The target is a four-helix bundle protein from Kingella negevensis, or possibly one domain of it.

Target sequence: MNHPINGAINSCVQREAARLFRLAKCYGEQSFDGDAIAANKAHGLFERLRGMEQCARLLCMYDDALAIKQMCEQLQNLQAAWRAQ

Starting minibinder: NKLAGLSLLERLIARRRRSKRKGYPSGLKDFVKGMRENAREKLREEGMEDEEEIKKIADEIVDKEMEKRAPEMAKKFEKELDELDKNPKDLGWN

The predicted pose of the binder on its target:
Amino acid sequence: MNHPINGAINSCVQREAARLFRLAKCYGEQSFDGDAIAANKAHGLFERLRGMEQCARLLCMYDDALAIKQMCEQLQNLQAAWRAQ
Amino acid sequence: NKLAGLSLLERLIARRRRSKRKGYPSGLKDFVKGMRENAREKLREEGMEDEEEIKKIADEIVDKEMEKRAPEMAKKFEKELDELDKNPKDLGWN
């Protein structure tokens, strides 16, 4: 199905998610240095990524959902690594 | 009716937040932004040059799609949030 929304969404939805991912990673790194404001911002950005992933799955946009899920998993791994230090 | 579809899904997300679940407070807006950007790029590729008209038509295309899917999405979203409440560690971030 070459629905214009579905075809176009696969690239720009992932770009928006990647933008959130990069910000969450940046604030997550700052929170490791004890910045509580950065920790709150990183958490909010992670929740936005989870919401984007859920929306993509609900619309059966599984390629986008998988990419966003992997971004969320990478942030979870980074947070676990930061906590272990 | 277009606004009602998006408003319904946004209300369900906000209700989940107020019910002690952190929820997904702005992921819907980011997702729709991505969908609208895709539609705008498609219209530009088809030869449209008027940015005001491109935005208007792209927003209408995305809003109609979300309106069609909003009731089904709201039910699936509610069910999925209930599953996450049972397994909060799946969110993995504190």

All structures and binding effects here are computed from models of the complex, not measured.

Problem: The binder's E37, in its first helix, rests against target C12, close to the like charge of target E16. Its loop residue L91 grazes target F46 and R50. What does E37Q/L91I do?

Solution: The calculation sees little difference, so the starting sequence remains the working design. Q37 still meets target C12, and I91 brushes target E47. Removing the charge clash apparently is not enough in this pairing.

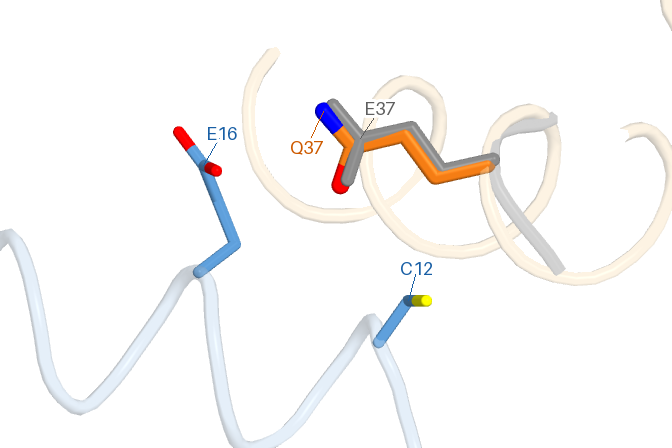
E37Q beside target C12 and E16, with the old side chain gray, the new one orange and target residues blue. Here and below, any dashes link polar atoms that lie close in one sampled model; some don't hold up in repeat predictions, and the text doesn't count them.

Problem: Binder G27, in the first helix, lies lightly against target R48, G51 and M52, while the terminal N94 hydrogen-bonds to target Q79 through its backbone. How does G27E/N94Q fare?

Solution: It is strongly disfavored by the calculation and is dropped. No reliable binding arrangement emerges. Glutamate may not fit where glycine approaches the target, though N94Q could contribute.

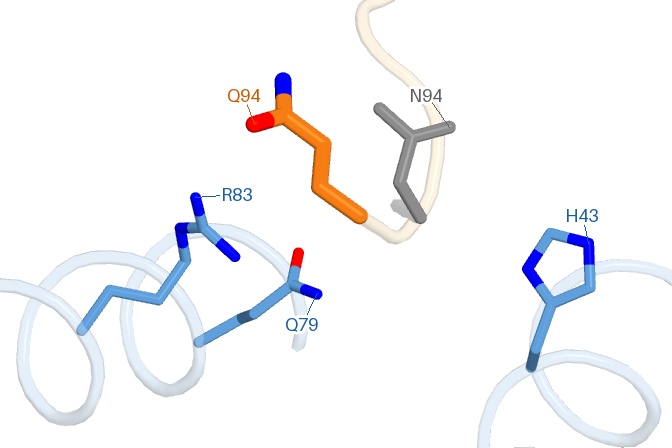
N94Q with target H43, Q79 and R83.

Problem: In the binder's first helix, Y24 covers target R50, G51 and Q54, hydrogen-bonding to the last, and M35 contacts target I9 and L59. What follows from Y24S/M35R?

Solution: The pair is expected to hurt badly and is discarded. The model cannot place this binder with confidence. Losing an aromatic ring and putting charge against hydrophobic residues are both plausible causes.

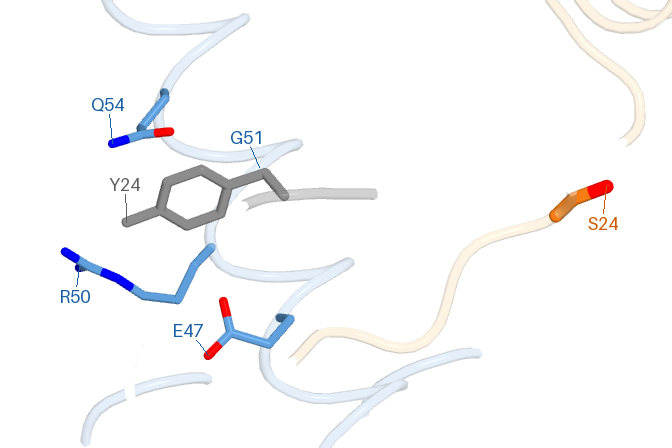
Y24S laid onto the earlier pose, with target E47, R50, G51 and Q54.

Problem: Binder L84, in the second helix, skims target R50 and Q54, and loop residue D90 skims target Q76. Does L84I/D90T matter?

Solution: The candidate is about level by the score and is not kept. Neither new side chain holds a steady target contact, suggesting that these peripheral positions contribute little.

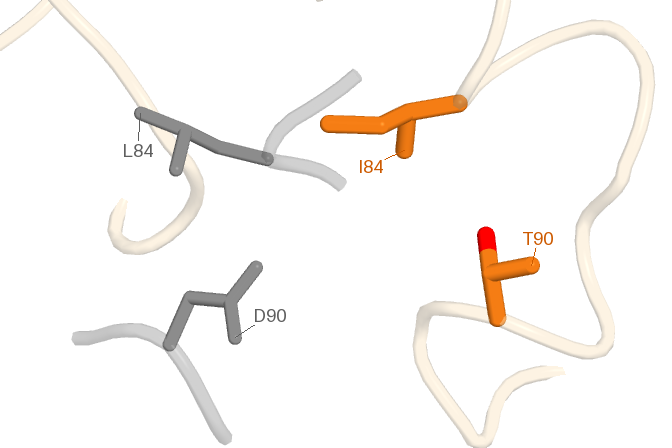
L84I/D90T, with the old binder laid onto the new pose and no target residue near enough to draw.

Problem: Binder D30, in the first helix, forms a salt bridge with target R48 and touches L20 and M52, but sits near the target's acidic E16. Binder Y24 lies over target R50, G51 and Q54. What about Y24R/D30A?

Solution: This candidate underperforms severely in silico and is set aside. Its placement is uncertain. Alanine cannot form the salt bridge, and arginine may be repelled by target R50, but the two effects cannot be separated.

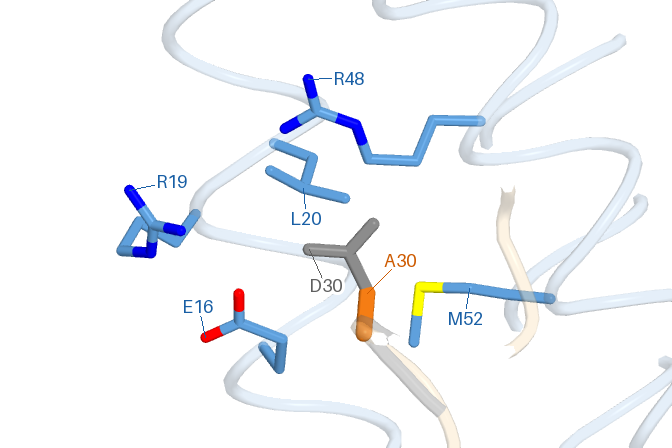
D30A with target E16, R19, L20, R48 and M52.

Problem: Binder G27 just reaches target R48, G51 and M52, and binder E37 touches target C12 near E16. How does G27N/E37D compare?

Solution: It is far inferior by the score, with no dependable pose, and is rejected. Aspartate retains the negative charge at position 37. Both candidates that enlarge G27 fare poorly, hinting at tight space, although each includes another replacement.

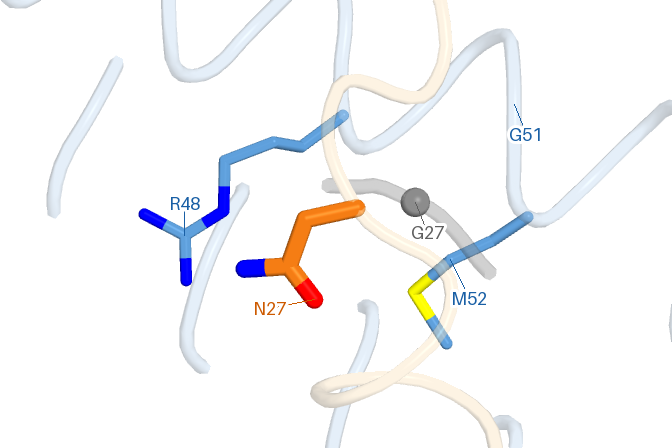
G27N laid onto the earlier pose, with target R48, G51 and M52.

Problem: E37R/K42I reverses the binder's charge beside target C12 and E16 and replaces a first-helix lysine that has no steady target contact. What is the effect?

Solution: The calculation disfavors it, and the working design stands. Arginine could in principle pair with target E16, but no trustworthy pose supports that. Either replacement might be responsible.

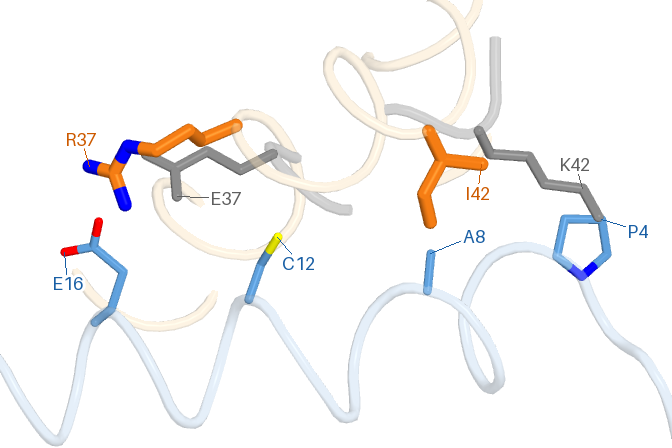
E37R/K42I laid onto the earlier pose, with target P4, A8, C12 and E16.

Problem: Binder L8, early in the first helix, makes no lasting target contact, whereas binder E37 lies against target C12 near E16. What does L8P/E37L bring?

Solution: It outperforms the start in silico and becomes the working design. L37 retains the contact with target C12, P8 stays clear of the target, and binder D30 no longer crowds target E16. Leucine may suit the nonpolar cysteine better than charged or polar residues do, though proline's share is unknown.

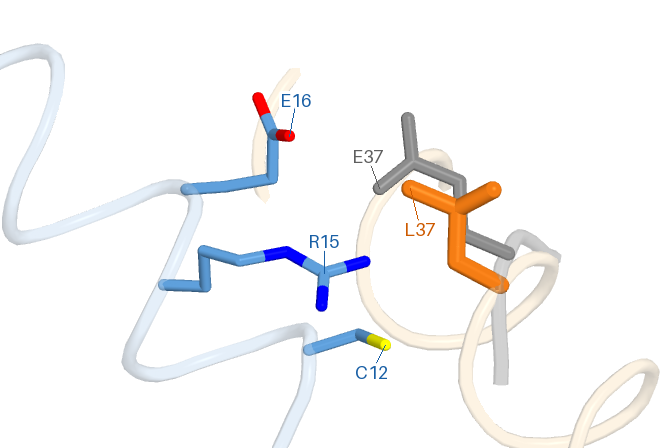
E37L with target C12, R15 and E16.

Problem: In the binder's first helix, R18 has no regular target partner, and S26 sits against target E47 and R48. How does R18G/S26I perform?

Solution: Little change is expected, and neither replacement is retained. I26 contacts only target R48, and G18 remains out of contact. The extra hydrophobic bulk seems to offer little beside these charged residues.

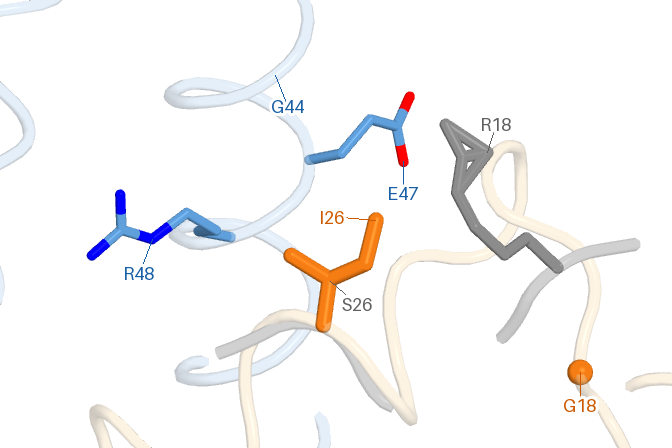
R18G/S26I with target G44, E47 and R48.

Problem: Binder P25, in the first helix, grazes target Q54, and binder F77, in the second, leans on that same residue. What happens with P25K/F77L?

Solution: The pair is strongly favored by the calculation and joins L8P/E37L in the working design. K25 has no steady target contact and L77 only brushes target Q54, but the pose shifts and binder K20 gains a salt bridge to target E47, despite nearing target R50. Removing a helix proline and shrinking a bulky side chain may let the binder settle differently; neither is tested alone.

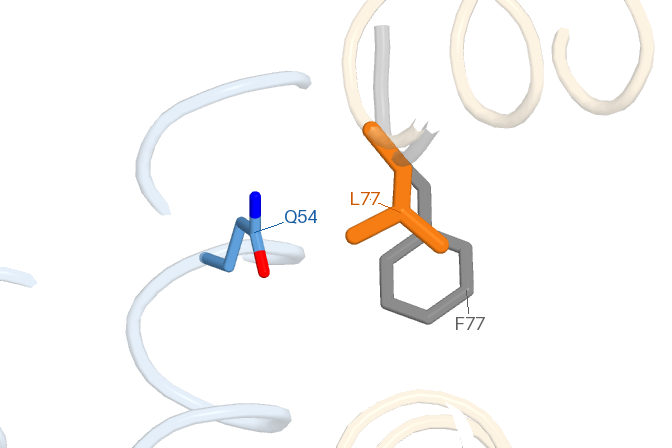
F77L with target Q54.

Problem: Binder K2, in the opening loop, has no persistent target contact, and binder S26 now touches target R48. What is the effect of K2P/S26I?

Solution: It is expected to hurt considerably and is dropped. I26 still meets target R48 and P2 stays unengaged, but the salt bridges from binder K20 to target E47 and binder D30 to target R19 disappear. Since S26I appeared in a neutral candidate earlier, the cause may be K2P or the shifted pose.

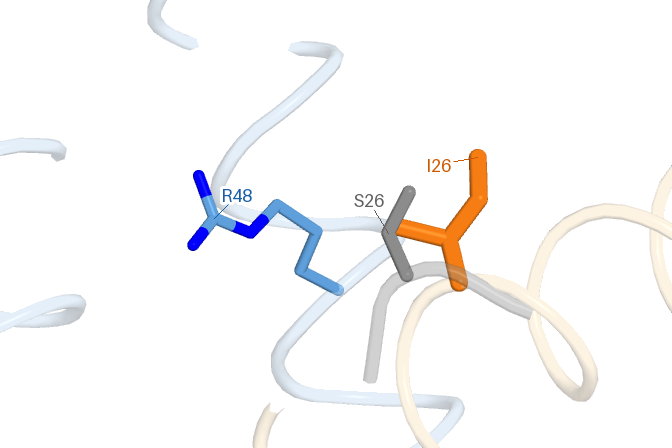
S26I with target R48.

Problem: Binder M73, in the second helix, spans target C55, L58 and L59, while binder S26 adjoins target R48. How does S26A/M73N fare?

Solution: The candidate is much inferior by the score and is not adopted. A26 keeps its contact, but N73 reaches only target L58, and binder E80 loses a hydrogen bond to target Q54. A short polar side chain probably covers this hydrophobic patch poorly.

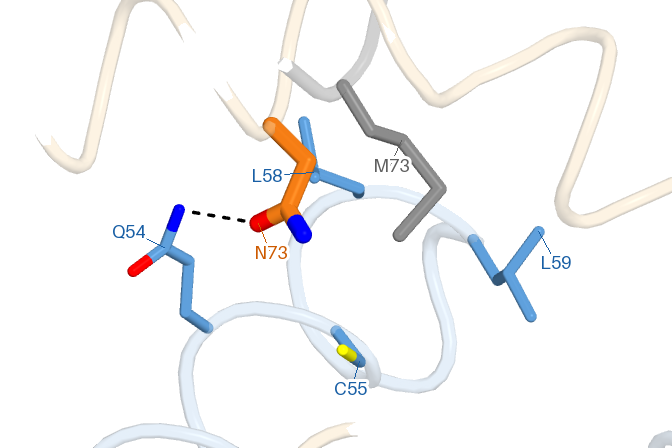
M73N with target Q54, C55, L58 and L59.

Problem: In the binder's first helix, F31 nestles among target V13, M52, C55, A56, L59 and M61, and G34 skims target C12, V13 and E16. What comes of F31M/G34L?

Solution: It underperforms in silico, leaving the working design unchanged. L34 presses against the residues glycine skimmed, M31 loses target L59, and the pose shifts. Leucine may wedge the helix away, or methionine may fill the pocket less well than the ring.

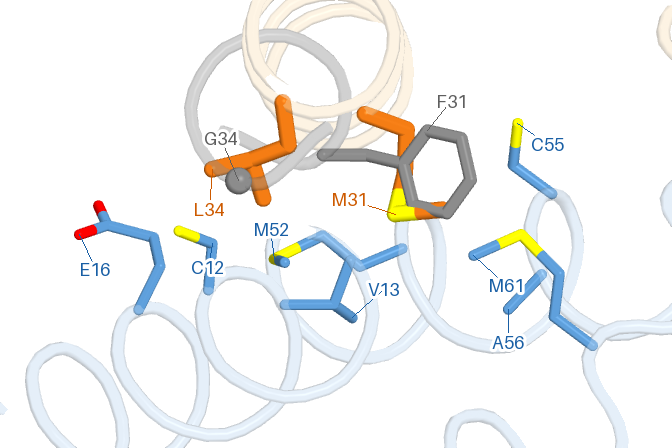
F31M/G34L with target C12, V13, E16, M52, C55, A56 and M61.

Problem: Binder Y24 now contacts target Q54 and C55. Binder E80, in the second helix, hydrogen-bonds to target Q54 and forms a salt bridge with R57. What does Y24R/E80Y do?

Solution: The calculation heavily disfavors it, so it is discarded. R24 pairs with target E47 but sits near the like charge of target R50, and binder K20 loses its own bridge to E47. Y80 merely rests on target Q54. Arginine may be displacing an existing interaction while giving up tyrosine's contacts.

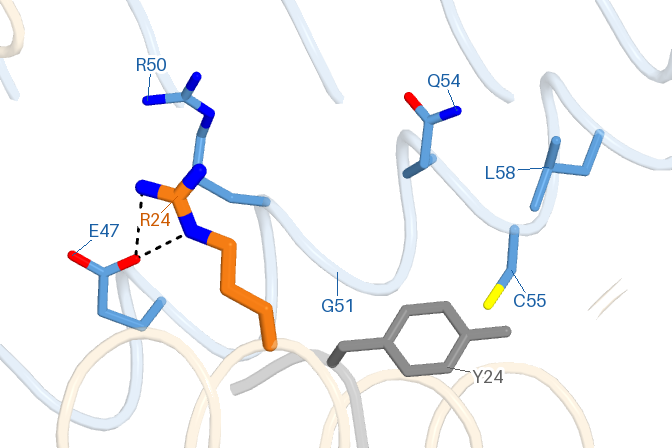
Y24R with target E47, R50, G51, Q54, C55 and L58.

Problem: Binder K76, in the second helix, lies against target L58, and binder E80 engages target Q54 and R57. How does K76D/E80Y compare?

Solution: It performs about the same in silico and is not carried forward. D76 still touches target L58, and Y80 rests on target Q54. Unless D76 compensates, E80's polar bonds seem dispensable, pointing to Y24R as the main liability in the previous candidate. The bridge from binder D30 to target R19 also vanishes, at no apparent cost.

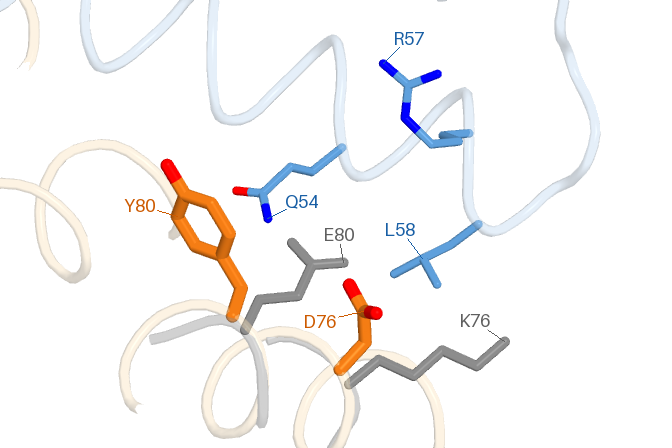
K76D/E80Y with target Q54, R57 and L58.

Problem: Binder L37 contacts target C12, and binder M73 covers target C55, L58 and L59. What is the result of L37I/M73V?

Solution: These replacements are expected to hurt greatly and are rejected. I37 only grazes target C12 and E16, V73 misses target C55, and binder K20 loses its bridge to target E47. Both new side chains branch near the backbone, which suits helices less well, and valine, like asparagine, probably lacks methionine's reach.

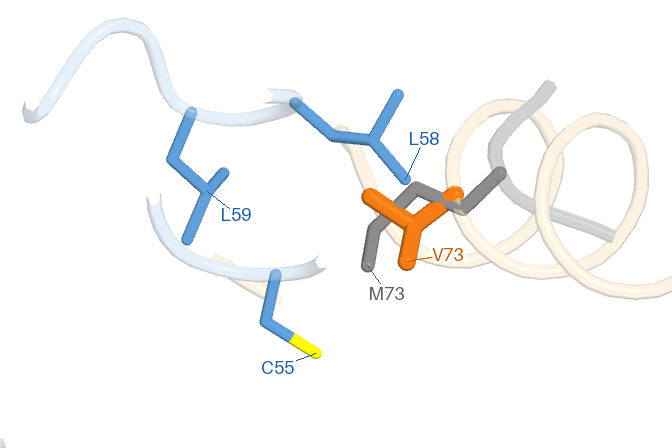
M73V with target C55, L58 and L59.

The best design overall carries L8P/P25K/E37L/F77L and is far superior to the start by the score, with a confidently predicted interface.

Final sequence: NKLAGLSPLERLIARRRRSKRKGYKSGLKDFVKGMRLNAREKLREEGMEDEEEIKKIADEIVDKEMEKRAPEMAKKLEKELDELDKNPKDLGWN

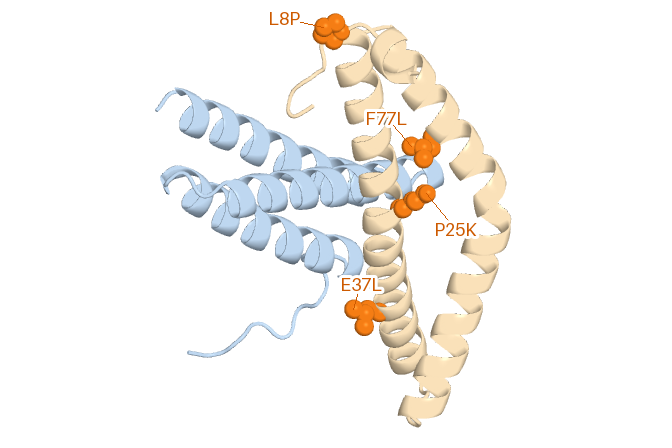
The whole final complex, with the target pale blue, the binder pale orange and side chains that differ from the start as orange spheres.

The predictions favor a binder that covers the target's hydrophobic surface around C55, L58 and L59, using an aromatic ring at binder position 31, a long nonpolar side chain at 73 and tyrosine at 24. They also favor leucine at binder 37 against target C12, and lysine at 25 together with leucine at 77. Around this core, binder K20, D30, K33 and E41 form modelled salt bridges with target E47, R48, E16 and R15, respectively. Binder W93 lies among target A42, H43, F46, L75 and Q79, though it is never varied.

The calculations argue against enlarging binder G27 or G34, shortening M73, replacing Y24 with serine or arginine, and putting charge at 35 or 37. Binder positions 76, 80, 84, 90 and 91 appear more tolerant. Because every candidate pairs two replacements, these preferences for individual positions remain inferences.